# Refining a minibinder against a bacterial DUF4258 domain-containing protein

The target is a bacterial DUF4258 domain-containing protein.

Target sequence: MDLEIYQKLCSKSKILWTQHCLQRMQERDISRADVKNGIATGEIIEDYPEDYPNPSCLIFGYNVNGQILHIVAGCDNINIYIITAYYPDTKKFEDDLKTRRKR

Starting binder: SRRYTRDELIALVKRIMEEKIEPVRERDPDAAEAMQSDDFIAMFVDPFAESFGKAGAVRVEPDGTITIDMAALEAQTGNPSARFMVLVLRDAQ

Modelled complex:
Amino acid sequence: MDLEIYQKLCSKSKILWTQHCLQRMQERDISRADVKNGIATGEIIEDYPEDYPNPSCLIFGYNVNGQILHIVAGCDNINIYIITAYYPDTKKFEDDLKTRRKR
Amino acid sequence: SRRYTRDELIALVKRIMEEKIEPVRERDPDAAEAMQSDDFIAMFVDPFAESFGKAGAVRVEPDGTITIDMAALEAQTGNPSARFMVLVLRDAQ
Repeated sequence: MDLEIYQKLCSKSKILWTQHCLQRMQERDISRADVKNGIATGEIIEDYPEDYPNPSCLIFGYNVNGQILHIVAGCDNINIYIITAYYPDTKKFEDDLKTRRKR
Repeated sequence: SRRYTRDELIALVKRIMEEKIEPVRERDPDAAEAMQSDDFIAMFVDPFAESFGKAGAVRVEPDGTITIDMAALEAQTGNPSARFMVLVLRDAQ
């Protein structure tokens, strides 16, 4: 899935949020605006074409204050839906926060 | 055709998600938790009738139950969501 499709749908507010996702974002001090900015500034760093029920991806981007944000989102070409969002650390990603550590 | 409650469909989709979630859990436990949440699963179940209603495959009845015509749903070949739902519904029979 091309990042441009995610950005286009995001700019049109075609975003679905779940209460579960919103609750986790609140706990992490991540606003909806932070996620929208992360998609607008971001790049896809991992693709998950076999995810059920629709393909999803991991987006690396920046929150409204310029902090690095990871956003996991899926797309059915009508809406994007936010699976989760978090501030990454170096436990699972290398220092660039884009490259997943092996093993 | 067969008739389901909304809760029955949610339970069926949860079961297929449990079968497919381990690769997601290994890469991102947080994403796996989100994808197994009730409201995430409902996000796909609740519009299911709209997605396949034009083909006559899915109809929401006045009492809120959902009627699924399996032959019409199976005719949606090439739609991954339809294909997975057919598999789940066949195994539940």

All structures and outcomes here are computed predictions, not measurements.

## Step 1: p.Lys20Glu and p.Ser81Asn

In this binder, p.Lys20Glu with p.Ser81Asn is predicted to leave binding about the same. Despite its reversed charge, binder residue 20 still rests against target Tyr52. Binder Asn81 hydrogen-bonds to target Asn54, which serine only grazes, but the pair brings no net benefit. The starting binder remains the template, the best design so far, on which mutations are made.

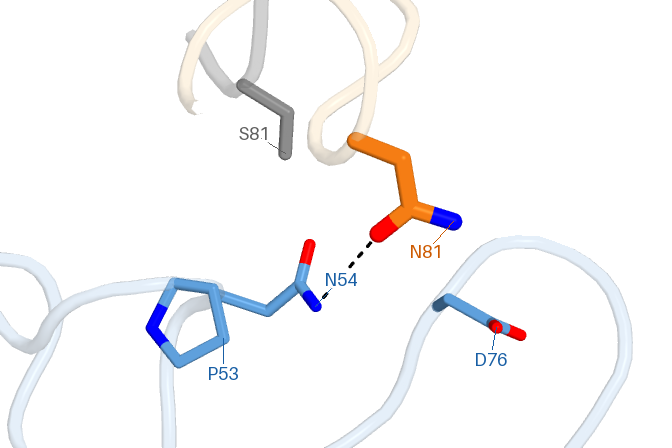
Binder mutation p.Ser81Asn, with the old side chain gray, the new one orange, and target Pro53, Asn54 and Asp76 blue. Dashes in these pictures mark polar contacts in a single prediction; some don't hold up in repeat predictions, and the text doesn't count them.

## Step 2: p.Met35Lys

The p.Met35Lys variant is expected to bind more strongly than the template. In binder helix 2, Met35 lies against target Ile83. Lysine keeps that contact and adds a salt bridge to target Asp51 and a hydrogen bond to the target's Tyr52 backbone. Its hydrocarbon stem and charged tip probably suit this partly greasy, partly acidic site. The mutation joins the template.

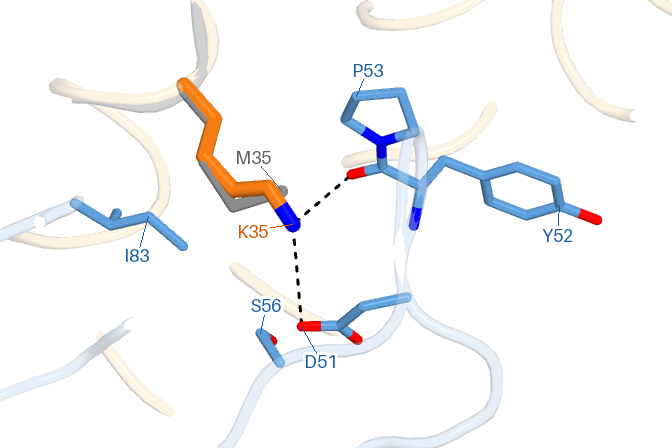
Binder p.Met35Lys beside target Asp51, Tyr52 and Ile83.

## Step 3: p.Arg27Asp and p.Lys35Leu

When p.Arg27Asp and p.Lys35Leu are applied, predicted binding weakens sharply. Binder Arg27, in helix 1, touches target Tyr48 and pairs with target Asp51. Aspartate loses both and, although it pairs with target Arg100, sits near the target's negatively charged Glu46. Binder Leu35 keeps only target Ile83. Losing both salt bridges to Asp51 is a likely cause, and the template is kept.

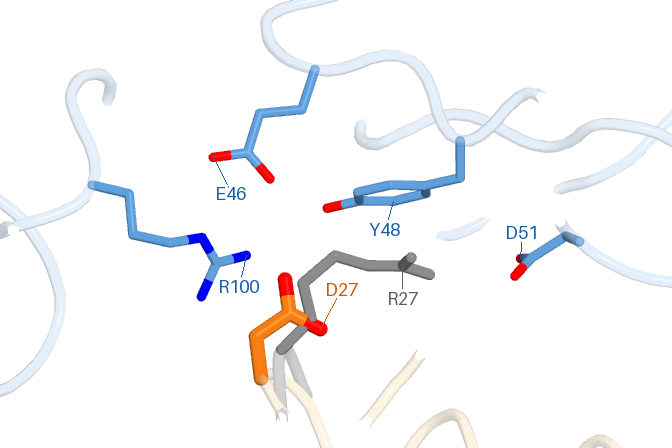
Binder p.Arg27Asp among target Glu46, Tyr48, Asp51 and Arg100.

## Step 4: p.Ala55Lys

Assuming the binder acquires p.Ala55Lys, the modelled complex is about as stable as before. Neither alanine nor lysine at this helix 3 position makes lasting contact with the target, so the template keeps alanine at no apparent cost.

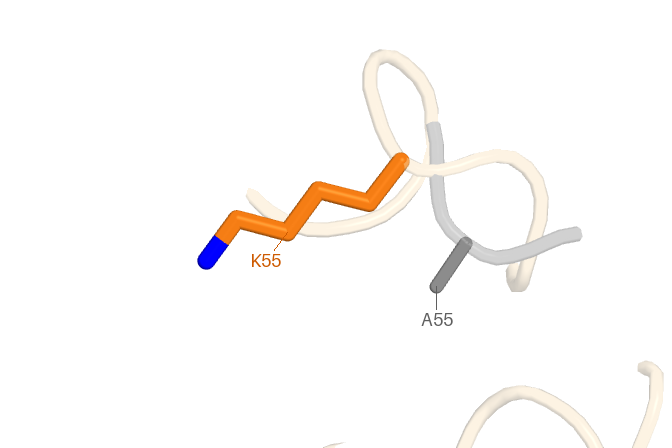
Binder p.Ala55Lys, with no target residue close enough to draw.

## Step 5: p.Lys20Tyr and p.Phe40Ala

In this binder, p.Lys20Tyr with p.Phe40Ala reduces predicted binding. Binder Tyr20 touches target Tyr52, as lysine does. In helix 3, binder Phe40 nestles among target Thr18, Pro53, Tyr81 and Ile83, whereas alanine only brushes Thr18. The missing ring is the likelier cause, though neither mutation is tested alone. Both are dropped.

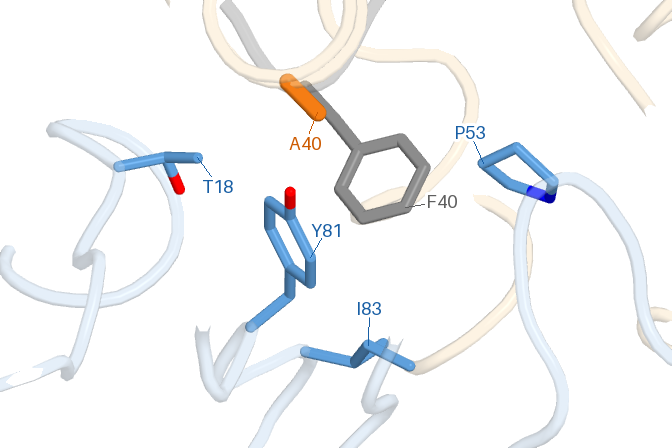
Binder p.Phe40Ala facing target Thr18, Pro53, Tyr81 and Ile83.

## Step 6: p.Phe40Leu and p.Phe84Val

The variant with p.Phe40Leu and p.Phe84Val is expected to bind more weakly than the template. Binder Leu40 reaches target Thr18 and Ile83 but misses Pro53 and Tyr81. In helix 5, binder Val84 keeps target Pro53 and loses Tyr52. The salt bridge from binder Lys35 also disappears. Smaller side chains may fill this surface less well, and both phenylalanines stay.

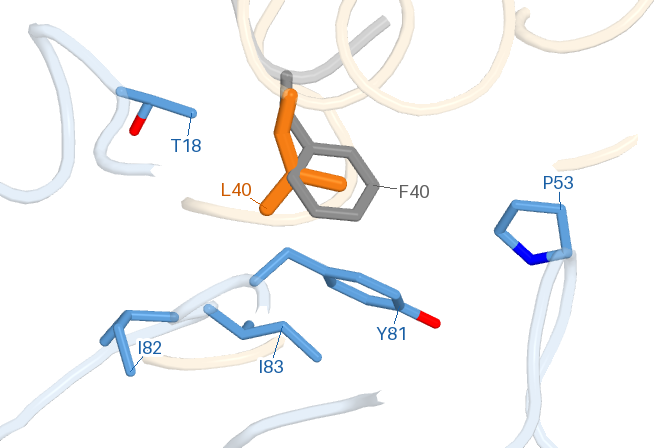
Binder p.Phe40Leu near target Thr18, Pro53, Tyr81 and Ile83.

## Step 7: p.Met17Arg and p.Lys35Leu

When p.Met17Arg and p.Lys35Leu are applied, the hold on the target is predicted to weaken. In helix 1, binder Arg17 retains methionine's contact with target Tyr52 but not with Pro53. Binder Leu35 touches target Tyr52 and Ile83, yet cannot form lysine's salt bridge or hydrogen bond, which plausibly contributes to the decline. The template is unchanged.

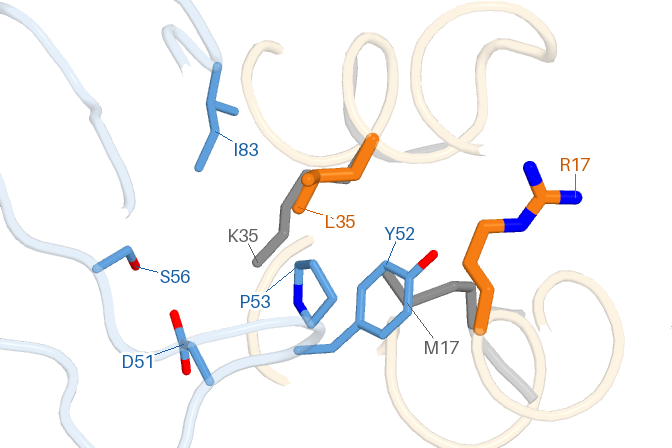
Binder p.Lys35Leu and p.Met17Arg with target Asp51, Tyr52, Pro53 and Ile83.

## Step 8: p.Lys35Tyr and p.Ser37Ile

Assuming the binder acquires p.Lys35Tyr and p.Ser37Ile, the complex is computed to be much less stable. Binder Tyr35 still meets target Ile83 but offers target Asp51 a hydrogen bond in place of a salt bridge. Binder loop residue 37 loses contact with target His20. The binder also shifts on the target, so blame is hard to assign. Neither mutation is kept.

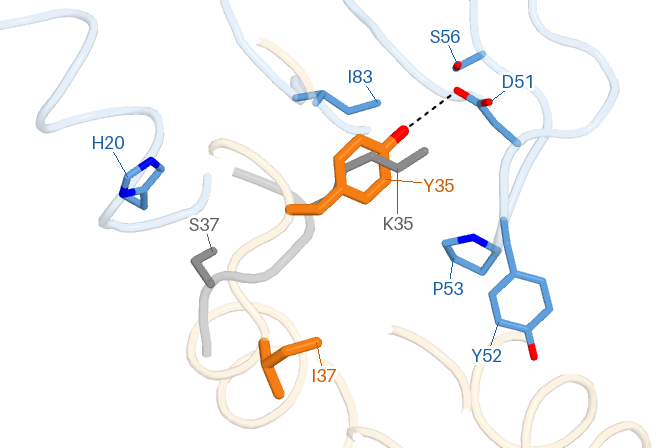
Binder p.Lys35Tyr and p.Ser37Ile with target His20, Asp51, Tyr52 and Ile83.

## Step 9: p.Ala31His

In this binder, p.Ala31His hardly alters predicted binding. Binder Ala31, in helix 2, skims target Val72, Ile83 and Thr84. Histidine presses against target Tyr48, Val72 and Ile83 and hydrogen-bonds to Asp51. However, binder Arg27 loses its salt bridge to that same aspartate, so gains and losses may cancel. Alanine stays.

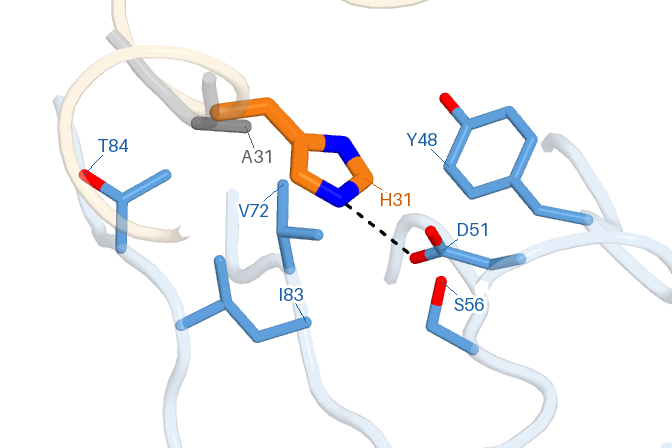
Binder p.Ala31His among target Tyr48, Asp51, Val72 and Ile83.

## Step 10: p.Glu26Lys and p.Glu33Gln

The variant with p.Glu26Lys and p.Glu33Gln is expected to bind on par with the template. Binder residue 26 gives up a marginal contact with target Lys92. Binder Gln33 stays against target His20 but lacks glutamate's salt bridge to target Arg24, suggesting that this bridge is dispensable here. The template stands.

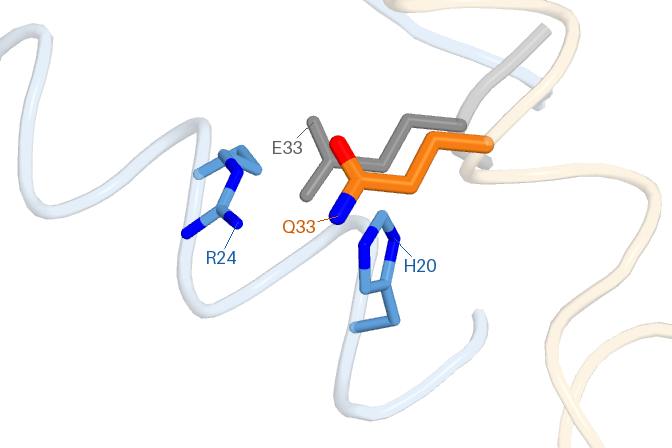
Binder p.Glu33Gln beside target His20 and Arg24.

## Step 11: p.Glu74Ser and p.Leu87Arg

When p.Glu74Ser and p.Leu87Arg are applied, modelled binding weakens. Binder residue 74, in helix 4, has no persistent target contact in either form. In helix 5, binder Arg87 preserves leucine's packing against target Tyr52 and adds a hydrogen bond to it. These contacts do not explain the decline. Both mutations are discarded.

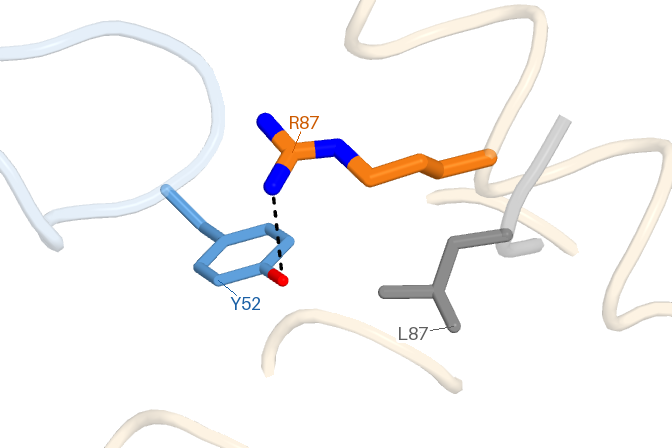
Binder p.Leu87Arg next to target Tyr52.

## Step 12: p.Met17Gln and p.Leu87Lys

Assuming the binder acquires p.Met17Gln and p.Leu87Lys, the complex is predicted to be more stable. Binder Gln17 loses methionine's contact with target Pro53 but stays against target Tyr52 and now hydrogen-bonds to it. Binder residue 87 leaves that tyrosine, while binder Ile21 and Lys35 settle onto it. This arrangement may outweigh the contacts that binder Phe40 loses with target Thr18 and Tyr81. Both mutations enter the template.

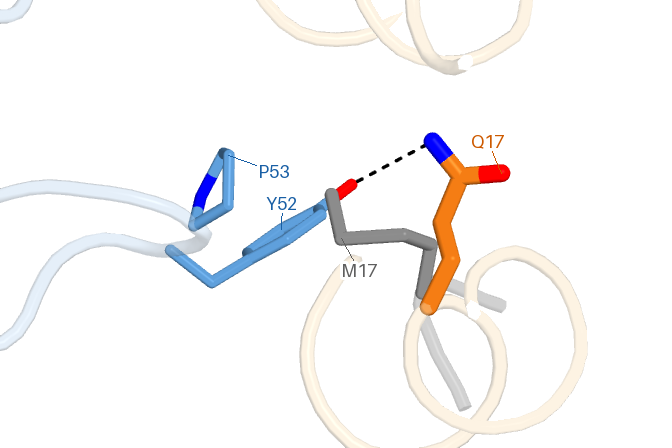
Binder p.Met17Gln beside target Tyr52 and Pro53.

## Step 13: p.Lys35Arg and p.Asp39Gly

In this binder, p.Lys35Arg with p.Asp39Gly greatly reduces predicted binding. Binder Arg35 keeps the bridge to target Asp51 and adds hydrogen bonds to target Ser56 and the Asn54 backbone. In helix 3, binder Asp39 lies against target Thr18 and Gln19 and hydrogen-bonds to the backbone of Gln19 and His20, whereas glycine scarcely reaches Thr18. Losing that anchor probably dominates, though arginine may share the blame. The template is retained.

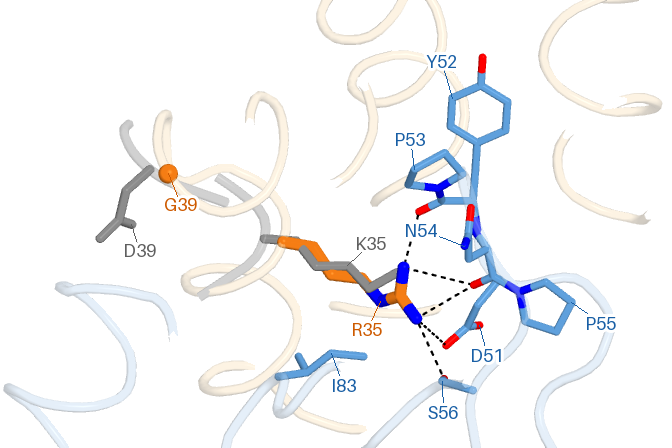
Binder p.Lys35Arg and p.Asp39Gly with target Asp51, Tyr52, Asn54, Ser56 and Ile83.

## Step 14: p.Ala55Lys

The p.Ala55Lys variant is expected to bind far more weakly than the current template, although the same mutation is neutral in step 4. Binder residue 55 still has no lasting target contact. Elsewhere, target Tyr52 loses its hydrogen bond with binder Gln17 and its packing with binder Ile21 and Lys35. The effect seems indirect and dependent on the surrounding sequence, but the contacts do not reveal how. Alanine stays.

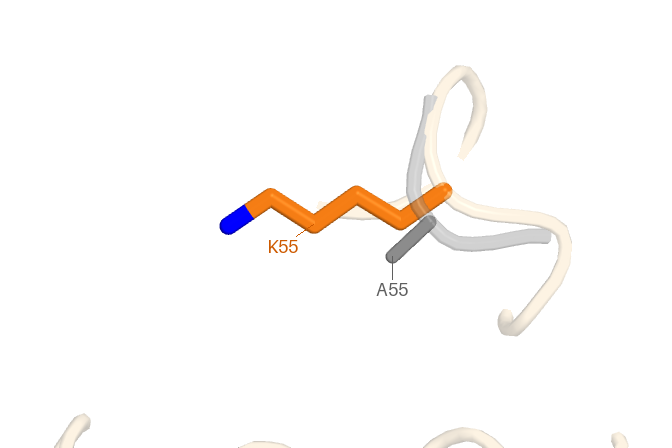
Binder p.Ala55Lys, with the old binder laid onto the new pose and no target residue near enough to draw.

## Step 15: p.Arg27Val and p.Asp30Glu

When p.Arg27Val and p.Asp30Glu are applied, computed binding weakens steeply. Binder Val27 still touches target Tyr48 but forfeits arginine's bonds to target Asp51 and the Arg100 backbone. In helix 2, binder Glu30 keeps aspartate's bridge to target Arg28 but loses its hydrogen bond and packing with target Thr84. Charge at one position and length at the other may both matter. Neither mutation is adopted.

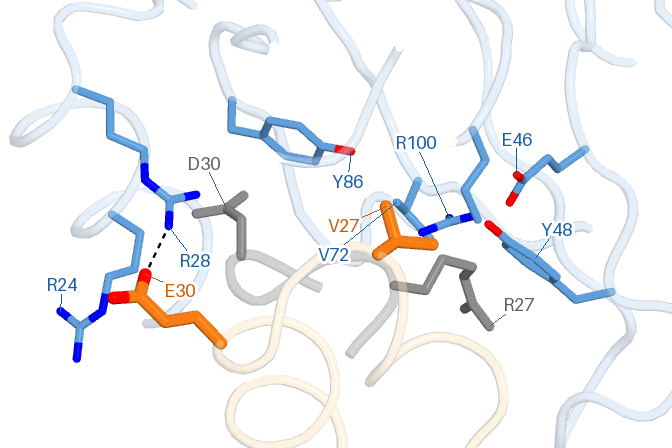
Binder p.Arg27Val and p.Asp30Glu near target Arg28, Tyr48, Tyr86 and Arg100, with the old binder laid onto the new pose.

## Step 16: p.Gln17Met

Assuming the binder acquires p.Gln17Met, the modelled complex is far less stable. Methionine still touches target Tyr52, but the hydrogen bond goes, as does the packing of binder Ile21 and Lys35 against that tyrosine. This reversal isolates binder Gln17 as important when Lys87 is present, perhaps because its amide holds the tyrosine in place. Glutamine stays.

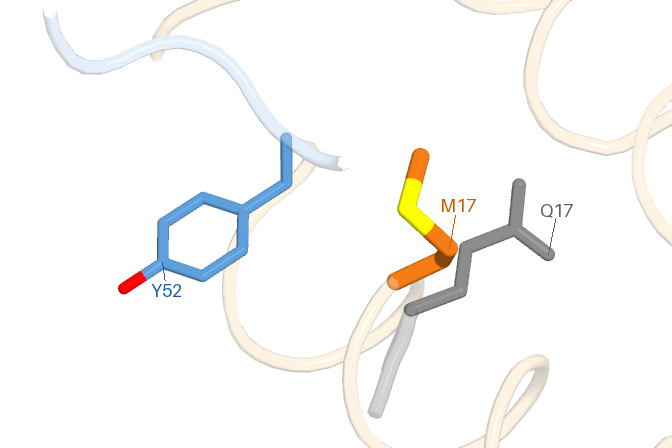
Binder p.Gln17Met next to target Tyr52.

## What this target wants from a binder

The best design comes from step 12. It carries p.Met17Gln, p.Met35Lys and p.Leu87Lys, has a confidently modelled interface, and is predicted to bind far better than the starting binder.

Final binder: SRRYTRDELIALVKRIQEEKIEPVRERDPDAAEAKQSDDFIAMFVDPFAESFGKAGAVRVEPDGTITIDMAALEAQTGNPSARFMVKVLRDAQ

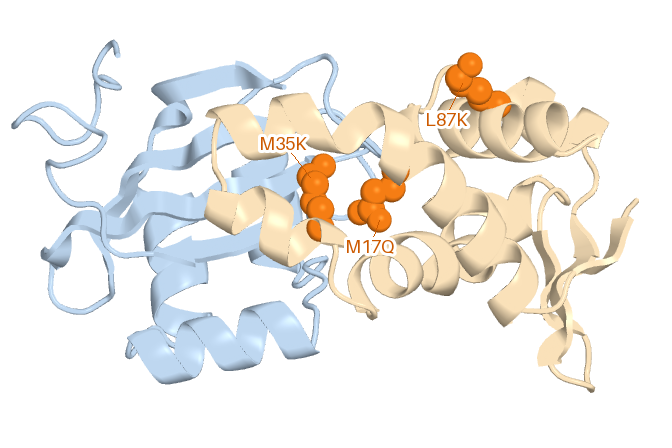
The final complex, with the target pale blue, the binder pale orange and side chains that differ from the start as orange spheres.

The predictions favor side chains that combine packing with polar bonds around target Asp51 and Tyr52. The clearest cases are binder Lys35 and Gln17, each supported by a single mutation. Less directly, paired mutations favor a binder with positively charged Arg27 near target Asp51, short acidic Asp30 between target Arg28 and Thr84, and Asp39 against the target backbone at Gln19 and His20. They also favor aromatic rings at binder positions 40 and 84, beside target Pro53.

The same predictions argue against removing the positive charges facing target Asp51, shrinking those rings, or stripping the side chain from binder position 39. They also disfavor lysine at binder position 55 in the final sequence, even though it makes no lasting contact with the target.